User: Which surface of the target does this minibinder cover?

The target is an EthD domain-containing protein from an unclassified Sphingobium: MKTKFIVLLKRKDGISPAEFRDHYENSHVPLGAKFIGHLLVHFSRHYPGMMADFTSDDWSTGRMGDEDAGCAYDAISIYEFRDEAAIAEMAEILKQPHVSQALSEDEKKFLDRAACRMGLCDVIEGSGMVAKQS

The starting binder is: RRRRRFRFSDDDDGFDYNLDFQLNVLRHLVRKVRAADGETPEIRVLRRRARRLARDLRAYFRENGLDSSELERIL

In silico complex, binder last:
Amino acid sequence: MKTKFIVLLKRKDGISPAEFRDHYENSHVPLGAKFIGHLLVHFSRHYPGMMADFTSDDWSTGRMGDEDAGCAYDAISIYEFRDEAAIAEMAEILKQPHVSQALSEDEKKFLDRAACRMGLCDVIEGSGMVAKQS
Amino acid sequence: RRRRRFRFSDDDDGFDYNLDFQLNVLRHLVRKVRAADGETPEIRVLRRRARRLARDLRAYFRENGLDSSELERIL
């Protein structure tokens, strides 16, 4: 079973989604890559748009006045490691003061840090909903 | 007023050393080592890193006067 690291980000008050995305992609991601990029085999950033309610029957036009139904987070980032030891290495790197300070100082520029979440997730892949080739 | 016992920063900078994240990594490593069907070189590395992380966390808890019951339950 593979484990991934998932980060949920909320932008700080007073910045737009575009400003948040520009800062994340052009400043924070490169900063993080310097410290832990060598541990990863894949890293993706996902910027949710409008999210549909499961009970909505209007997917094609279904944004009728309910912008509060959007995702609570502005970005979802998924880290895939080269092996399980890399997860331990990330923890070792992230506890170093110069690393944690550099990351936290940049986060304060664009994140509501108290609303952000991060954690390890078990990943199950395989057939699931994926159609088998005939 | 309740104080969150896993916050360590005096100056509201709780993200500089995220204890919850470190505990979660330790929990993950211990789980992987305990689930292993034998001692491969890979498992030996994970066990060594888990021991180092546990040692560092115990020191951190001791230096800051924190209750280590949760940490000890992981181990």
């Amino acid at each position: 079973m593979k484990t991934k690291f998932i980060v949920l980000l909320k932008r700080k008050d007073g910045i737009s989604p575009a400003e948040f995305r520009d800062h994340y992609e052009n400043s924070h991601v490169p900063l993080g890559a310097k410290f832990i990029g060598h541990l990863l085999v894949h890293f993706s950033r996902h910027y949710p748009g409008m999210m549909a309610d499961f009970t909505s029957d209007d997917w094609s036009t279904g944004r009728m006045g309910d912008e509060d139904a959007g995702c609570a987070y502005d970005a979802i980032s998924i880290y895939e490691f080269r092996d399980e030891a890399a997860i331990a290495e990330m923890a070792e790197i992230l506890k170093q003061p110069h690393v944690s300070q550099a990351l936290s100082e940049d986060e304060k520029k664009f994140l509501d840090r108290a609303a952000c979440r991060m954690g390890l997730c078990d990943v199950i892949e395989g057939s699931g909903m994926v159609a088998k080739q005939s | 007023r309740r104080r969150r016992r896993f916050r360590f920063s005096d100056d509201d900078d709780g993200f500089d050393y995220n204890l919850d994240f470190q505990l979660n990594v330790l929990r993950h490593l211990v789980r992987k080592v305990r689930a292993a069907d034998g001692e491969t070189p890979e498992i030996r590395v994970l066990r060594r890193r888990a021991r180092r992380l546990a040692r560092d966390l115990r020191a951190y808890f001791r230096e800051n006067g924190l209750d280590s019951s949760e940490l000890e339950r992981i181990l």

Expert: It covers the target's helical stretch from E84 to K95 and the neighbouring strands bearing F5, M118 and L120, using two helices and a loop. All structures and binding effects here come from computation, not measurement. Each step makes replacements in the baseline, the best binder so far.

User: Does the variant with F15->I, H28->L and L29->H bind more tightly or more loosely?

Expert: Far more loosely, the prediction says. Binder F15 lies against target R113, L29 against A88, and H28 against T3 and L120 while hydrogen bonding to E84. The variant has no reliable pose, so its contacts cannot explain the drop.

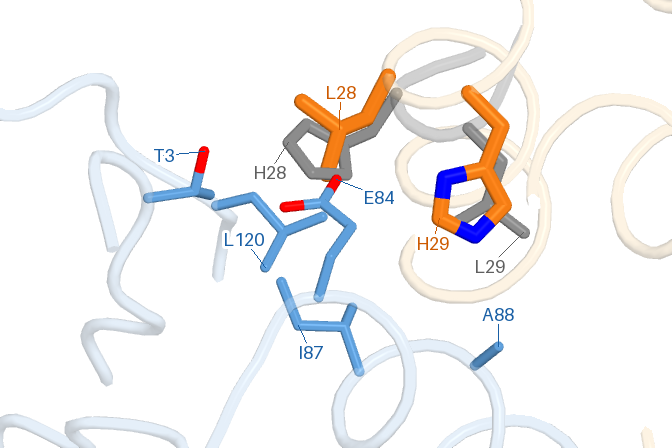
H28->L and L29->H near target T3, E84, A88 and L120, with old side chains gray, new ones orange and target residues blue. These views use one predicted model apiece and draw its polar contacts as dashes; only those that persist from model to model count as bonds in the text.

User: What do Q22->S, K32->H and D56->W do to binding?

Expert: They weaken predicted binding. Serine loses the hydrogen bond to the target's A91 backbone. Histidine and tryptophan still touch target E84 and K95, respectively, but without the salt bridges. The pose also shifts, and the causes cannot be separated.

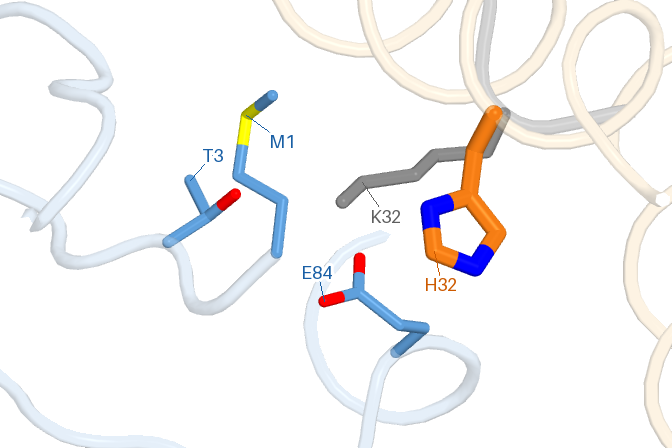
K32->H near target M1, T3 and E84.

User: What is your verdict on F15->L, Y17->W and F21->L?

Expert: Favourable; predicted binding rises, and all three enter the baseline. L15 lets go of target R113, while W17 adds a hydrogen bond to the target's K95 backbone. L21 keeps to the target's hydrophobic F5, L94 and M118, but leaves M90 and A91 in this model. No single replacement can claim the gain.

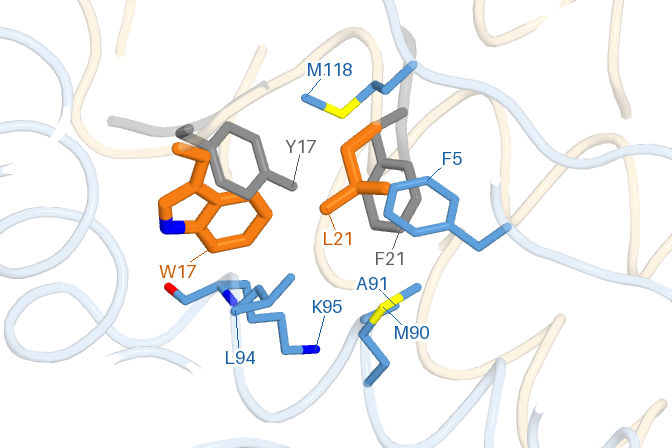
F21->L and Y17->W near target F5, L94, K95 and M118.

User: Is binding tighter or looser with D11->P and N24->M?

Expert: Tighter, as modelled, and both are kept. N24 only grazes the target's strand, whereas the longer, nonpolar methionine rests on F5, G119 and L120. Position 11 has no lasting contact either way, but binder D10 gains salt bridges to target K108 and R113, and D12 to K108. Proline may steady that loop.

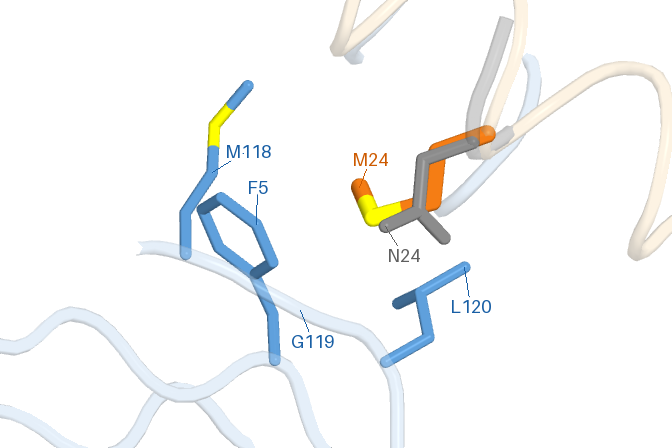
N24->M near target F5, M118, G119 and L120.

User: What effect do F6->S and L29->F have?

Expert: They greatly weaken predicted binding. Binder position 6 leaves target K95. Position 29 touches target I87 as well as A88, but binder H28 loses I87 and R49 loses its salt bridge to target E89. The ring may crowd its neighbours.

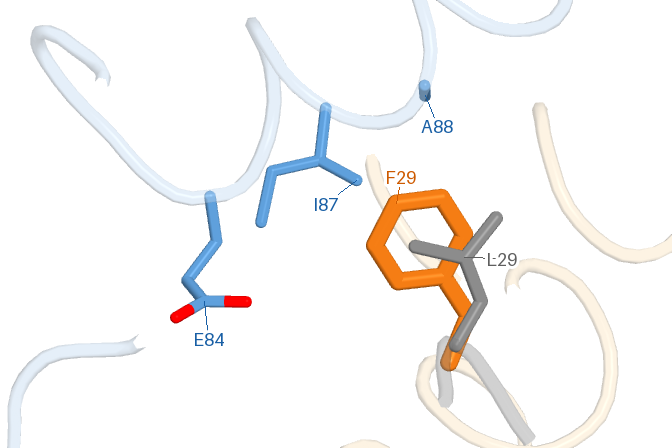
L29->F near target E84, I87 and A88.

User: How would you judge F6->L with L53->V?

Expert: Neutral; computed binding is flat, so the baseline stays. The binder gives up F6's contact with target K95 and L53's faint one, suggesting that neither is essential here.

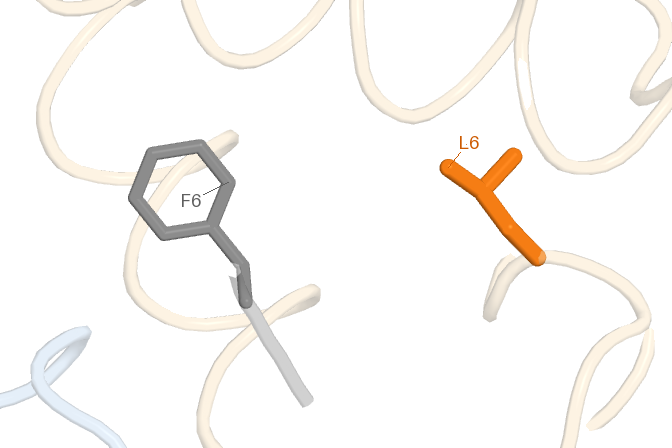
F6->L, with the old binder laid onto the new pose and no target residue close enough to draw.

User: Do E42->Q and R52->Q tighten or loosen binding?

Expert: Neither; it is predicted to be about the same. In the binder's second helix, position 42 stays clear of the target, and R52 has only a glancing contact with target E92 to lose. Neither replacement is kept.

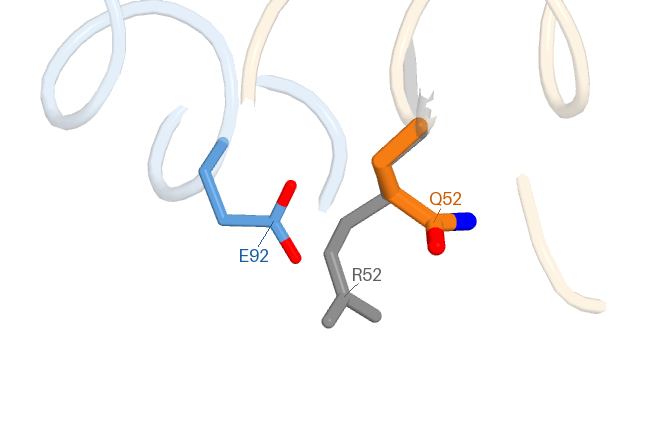
R52->Q near target E92.

User: What happens with F6->A, K32->M and D56->N?

Expert: Predicted binding weakens. Alanine leaves target K95, methionine touches target E84 without a salt bridge, and asparagine merely brushes K95. As in the earlier step altering binder K32 and D56, both charge pairs vanish, a plausible shared cause.

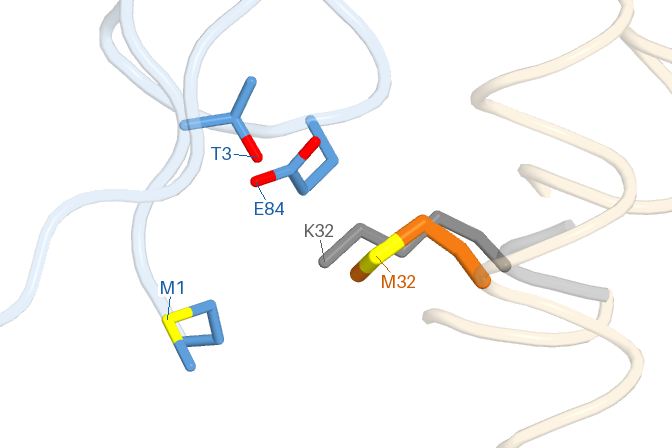
K32->M near target M1, T3 and E84.

User: And the verdict on G38->A?

Expert: Neutral in the prediction, and it is not adopted. This position between the binder's helices makes no lasting target contact with either residue.

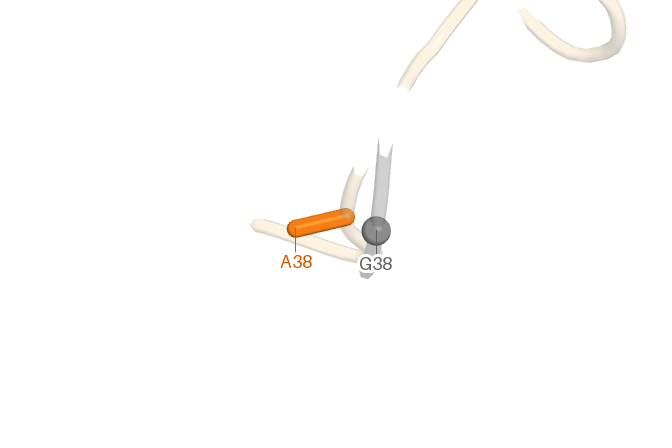
G38->A, with no target residue close enough to draw.

User: Is the R5->Q, W17->F and H28->S variant tighter or looser?

Expert: Looser, by computation. Binder position 5 loses faint contacts with target K95 and P97, and the ring at 17 moves from target M118 to K95. Serine appears too short to replace H28's packing on target T3, I87 and L120 or its hydrogen bond to E84. The pose shifts, and binder D10 and D12 lose their salt bridges.

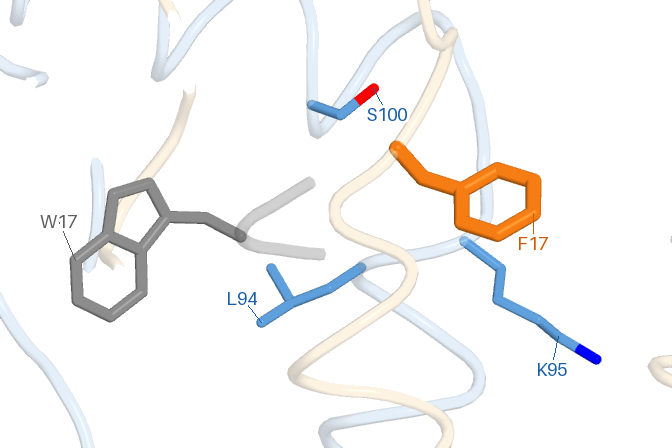
W17->F near target L94, K95 and S100, with the old binder laid onto the new pose.

User: What does Q22->N do to binding?

Expert: It strengthens predicted binding and joins the baseline. The shorter amide keeps the hydrogen bond to the target's A91 backbone and adds one to K95. Binder R7 also gains contacts with target K95, P97 and S100, perhaps because the binder settles differently, though some packing along its first helix is lost.

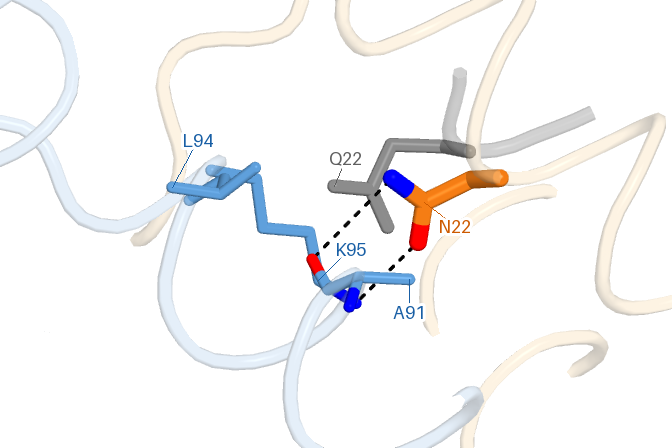
Q22->N near target A91, L94 and K95.

User: What verdict does F6->I get?

Expert: Unfavourable; predicted binding falls. Isoleucine still touches target K95, but neighbouring binder R7 loses contacts with P97 and S100. Branching near the backbone may disturb the loop; leucine, tolerated in an earlier baseline, branches farther out.

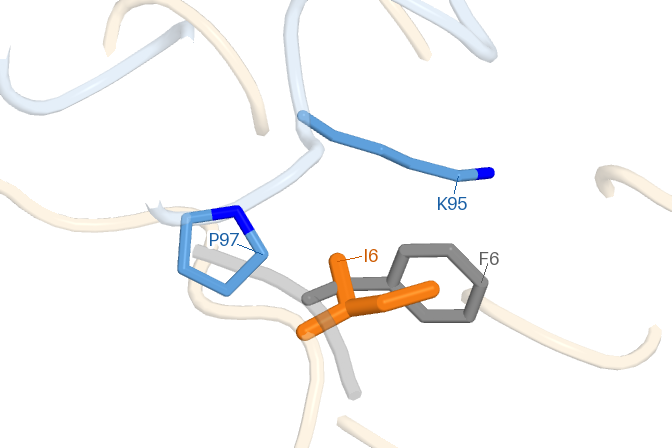
F6->I near target K95 and P97.

User: Do F6->R and W17->Y make binding tighter or looser?

Expert: Much looser, as predicted. Arginine leaves target K95, possibly repelled by its like charge. W17 spans target C116, R117 and M118, while the smaller tyrosine reaches only M118. Binder R7 also loses its backbone hydrogen bond with K95.

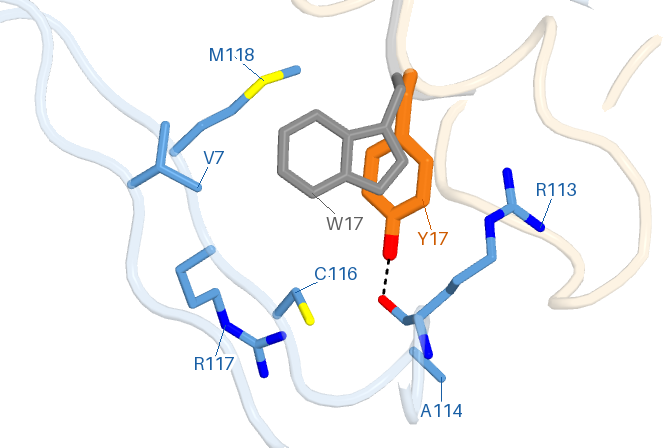
W17->Y near target C116, R117 and M118.

User: What does R7->Q change?

Expert: Nothing notable; computed binding holds steady, and R7 stays. Glutamine gives up target P97, Q101 and S104 but retains a hydrogen bond to S100 and the backbone bond with K95. The loop's placement may matter more than arginine's reach.

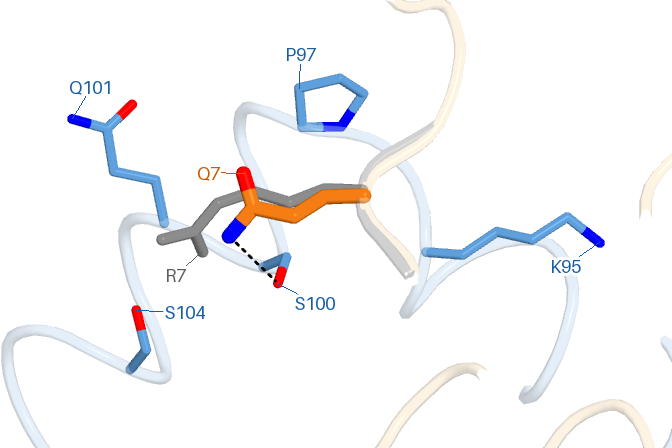
R7->Q near target K95, P97, S100, Q101 and S104.

User: How do you rate D10->Q, N22->D and L46->I?

Expert: Very unfavourable; predicted binding drops sharply. Uncharged Q10 loses the salt bridges to target K108 and R113. Aspartate at 22 cannot donate a hydrogen bond to the target's A91 backbone and hardly meets K95. I46 keeps target E84 but loses A85. The pose shifts, and the blame cannot be divided.

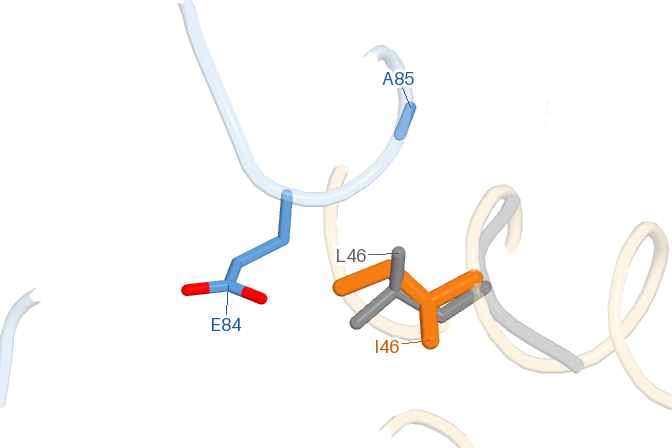
L46->I near target E84 and A85.

User: Does L21->K bind more tightly or more loosely?

Expert: Far more loosely in the model. In this baseline, leucine sits against target F5, M90, A91 and M118; lysine reaches only L94 and M118. Placing a charge in that hydrophobic patch is probably costly, and binder R7 loses hydrogen bonds too.

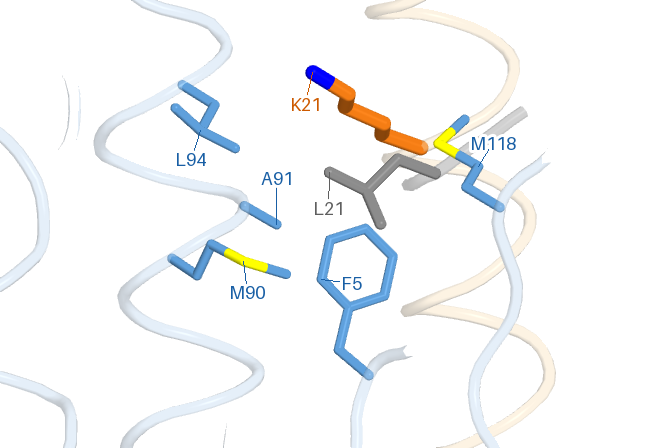
L21->K near target F5, M90, A91, L94 and M118.

User: What does V45->F do?

Expert: It weakens predicted binding greatly. The ring turns a faint touch on target A85 into real packing, but binder L21 and N22 lose their contacts with target A91, and V25 with A88. The bulk may lever the first helix out of place.

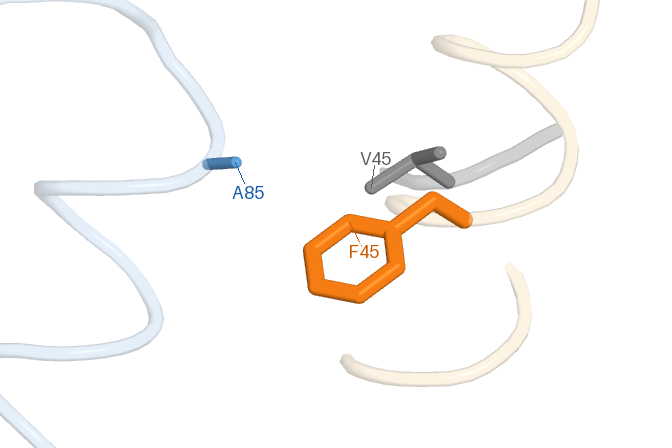
V45->F near target A85.

User: What about F6->V, L15->R and D56->T?

Expert: Strongly unfavourable, by prediction. Valine and threonine both touch target K95, but D56's salt bridge is gone. Leucine at 15 rests on target R113 and A114, whereas arginine makes no lasting contact, perhaps through repulsion from R113. Any of the three may contribute.

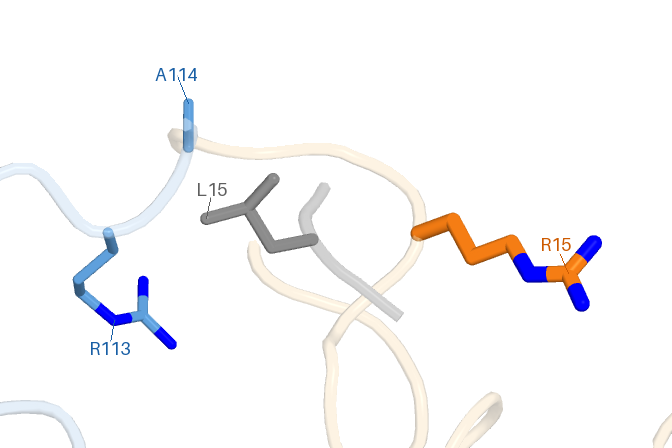
L15->R near target R113 and A114.

User: Which design is best overall?

Expert: The one carrying F15->L, Y17->W, F21->L, D11->P, N24->M and Q22->N. It is predicted to bind far better than the start, with a confidently modelled interface.

Its sequence is: RRRRRFRFSDPDDGLDWNLDLNLMVLRHLVRKVRAADGETPEIRVLRRRARRLARDLRAYFRENGLDSSELERIL

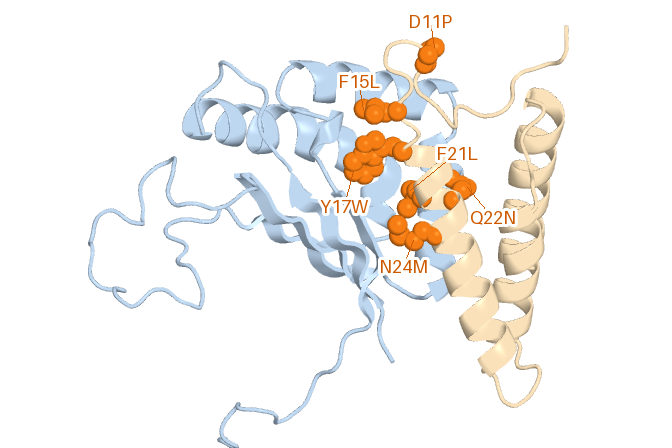
The whole final complex, with the target pale blue, the binder pale orange and side chains that differ from the start as orange spheres.

User: What does this target want from a binder?

Expert: The predictions favour a nonpolar centre: leucine at binder position 21 against target F5, M90 and M118, methionine at 24 over G119 and L120, and tryptophan at 17 along C116 to M118. Beside it, they favour asparagine at 22, bonding to target A91 and K95, and histidine at 28, meeting T3, L120 and E84.

Around the rim, they favour complementary charges: binder D10 and D12 facing target K108 and R113, K32 facing E84, and D56 facing K95. The loop at binder F6 and R7 appears best left lying against target K95 and S100.

They disfavour lysine at binder position 21, phenylalanine at 45 and isoleucine at 6, each tested alone. Evidence for the other preferences, except asparagine at 22, comes from combined replacements and is less certain, as is the case against bulk at 29 and arginine at 15.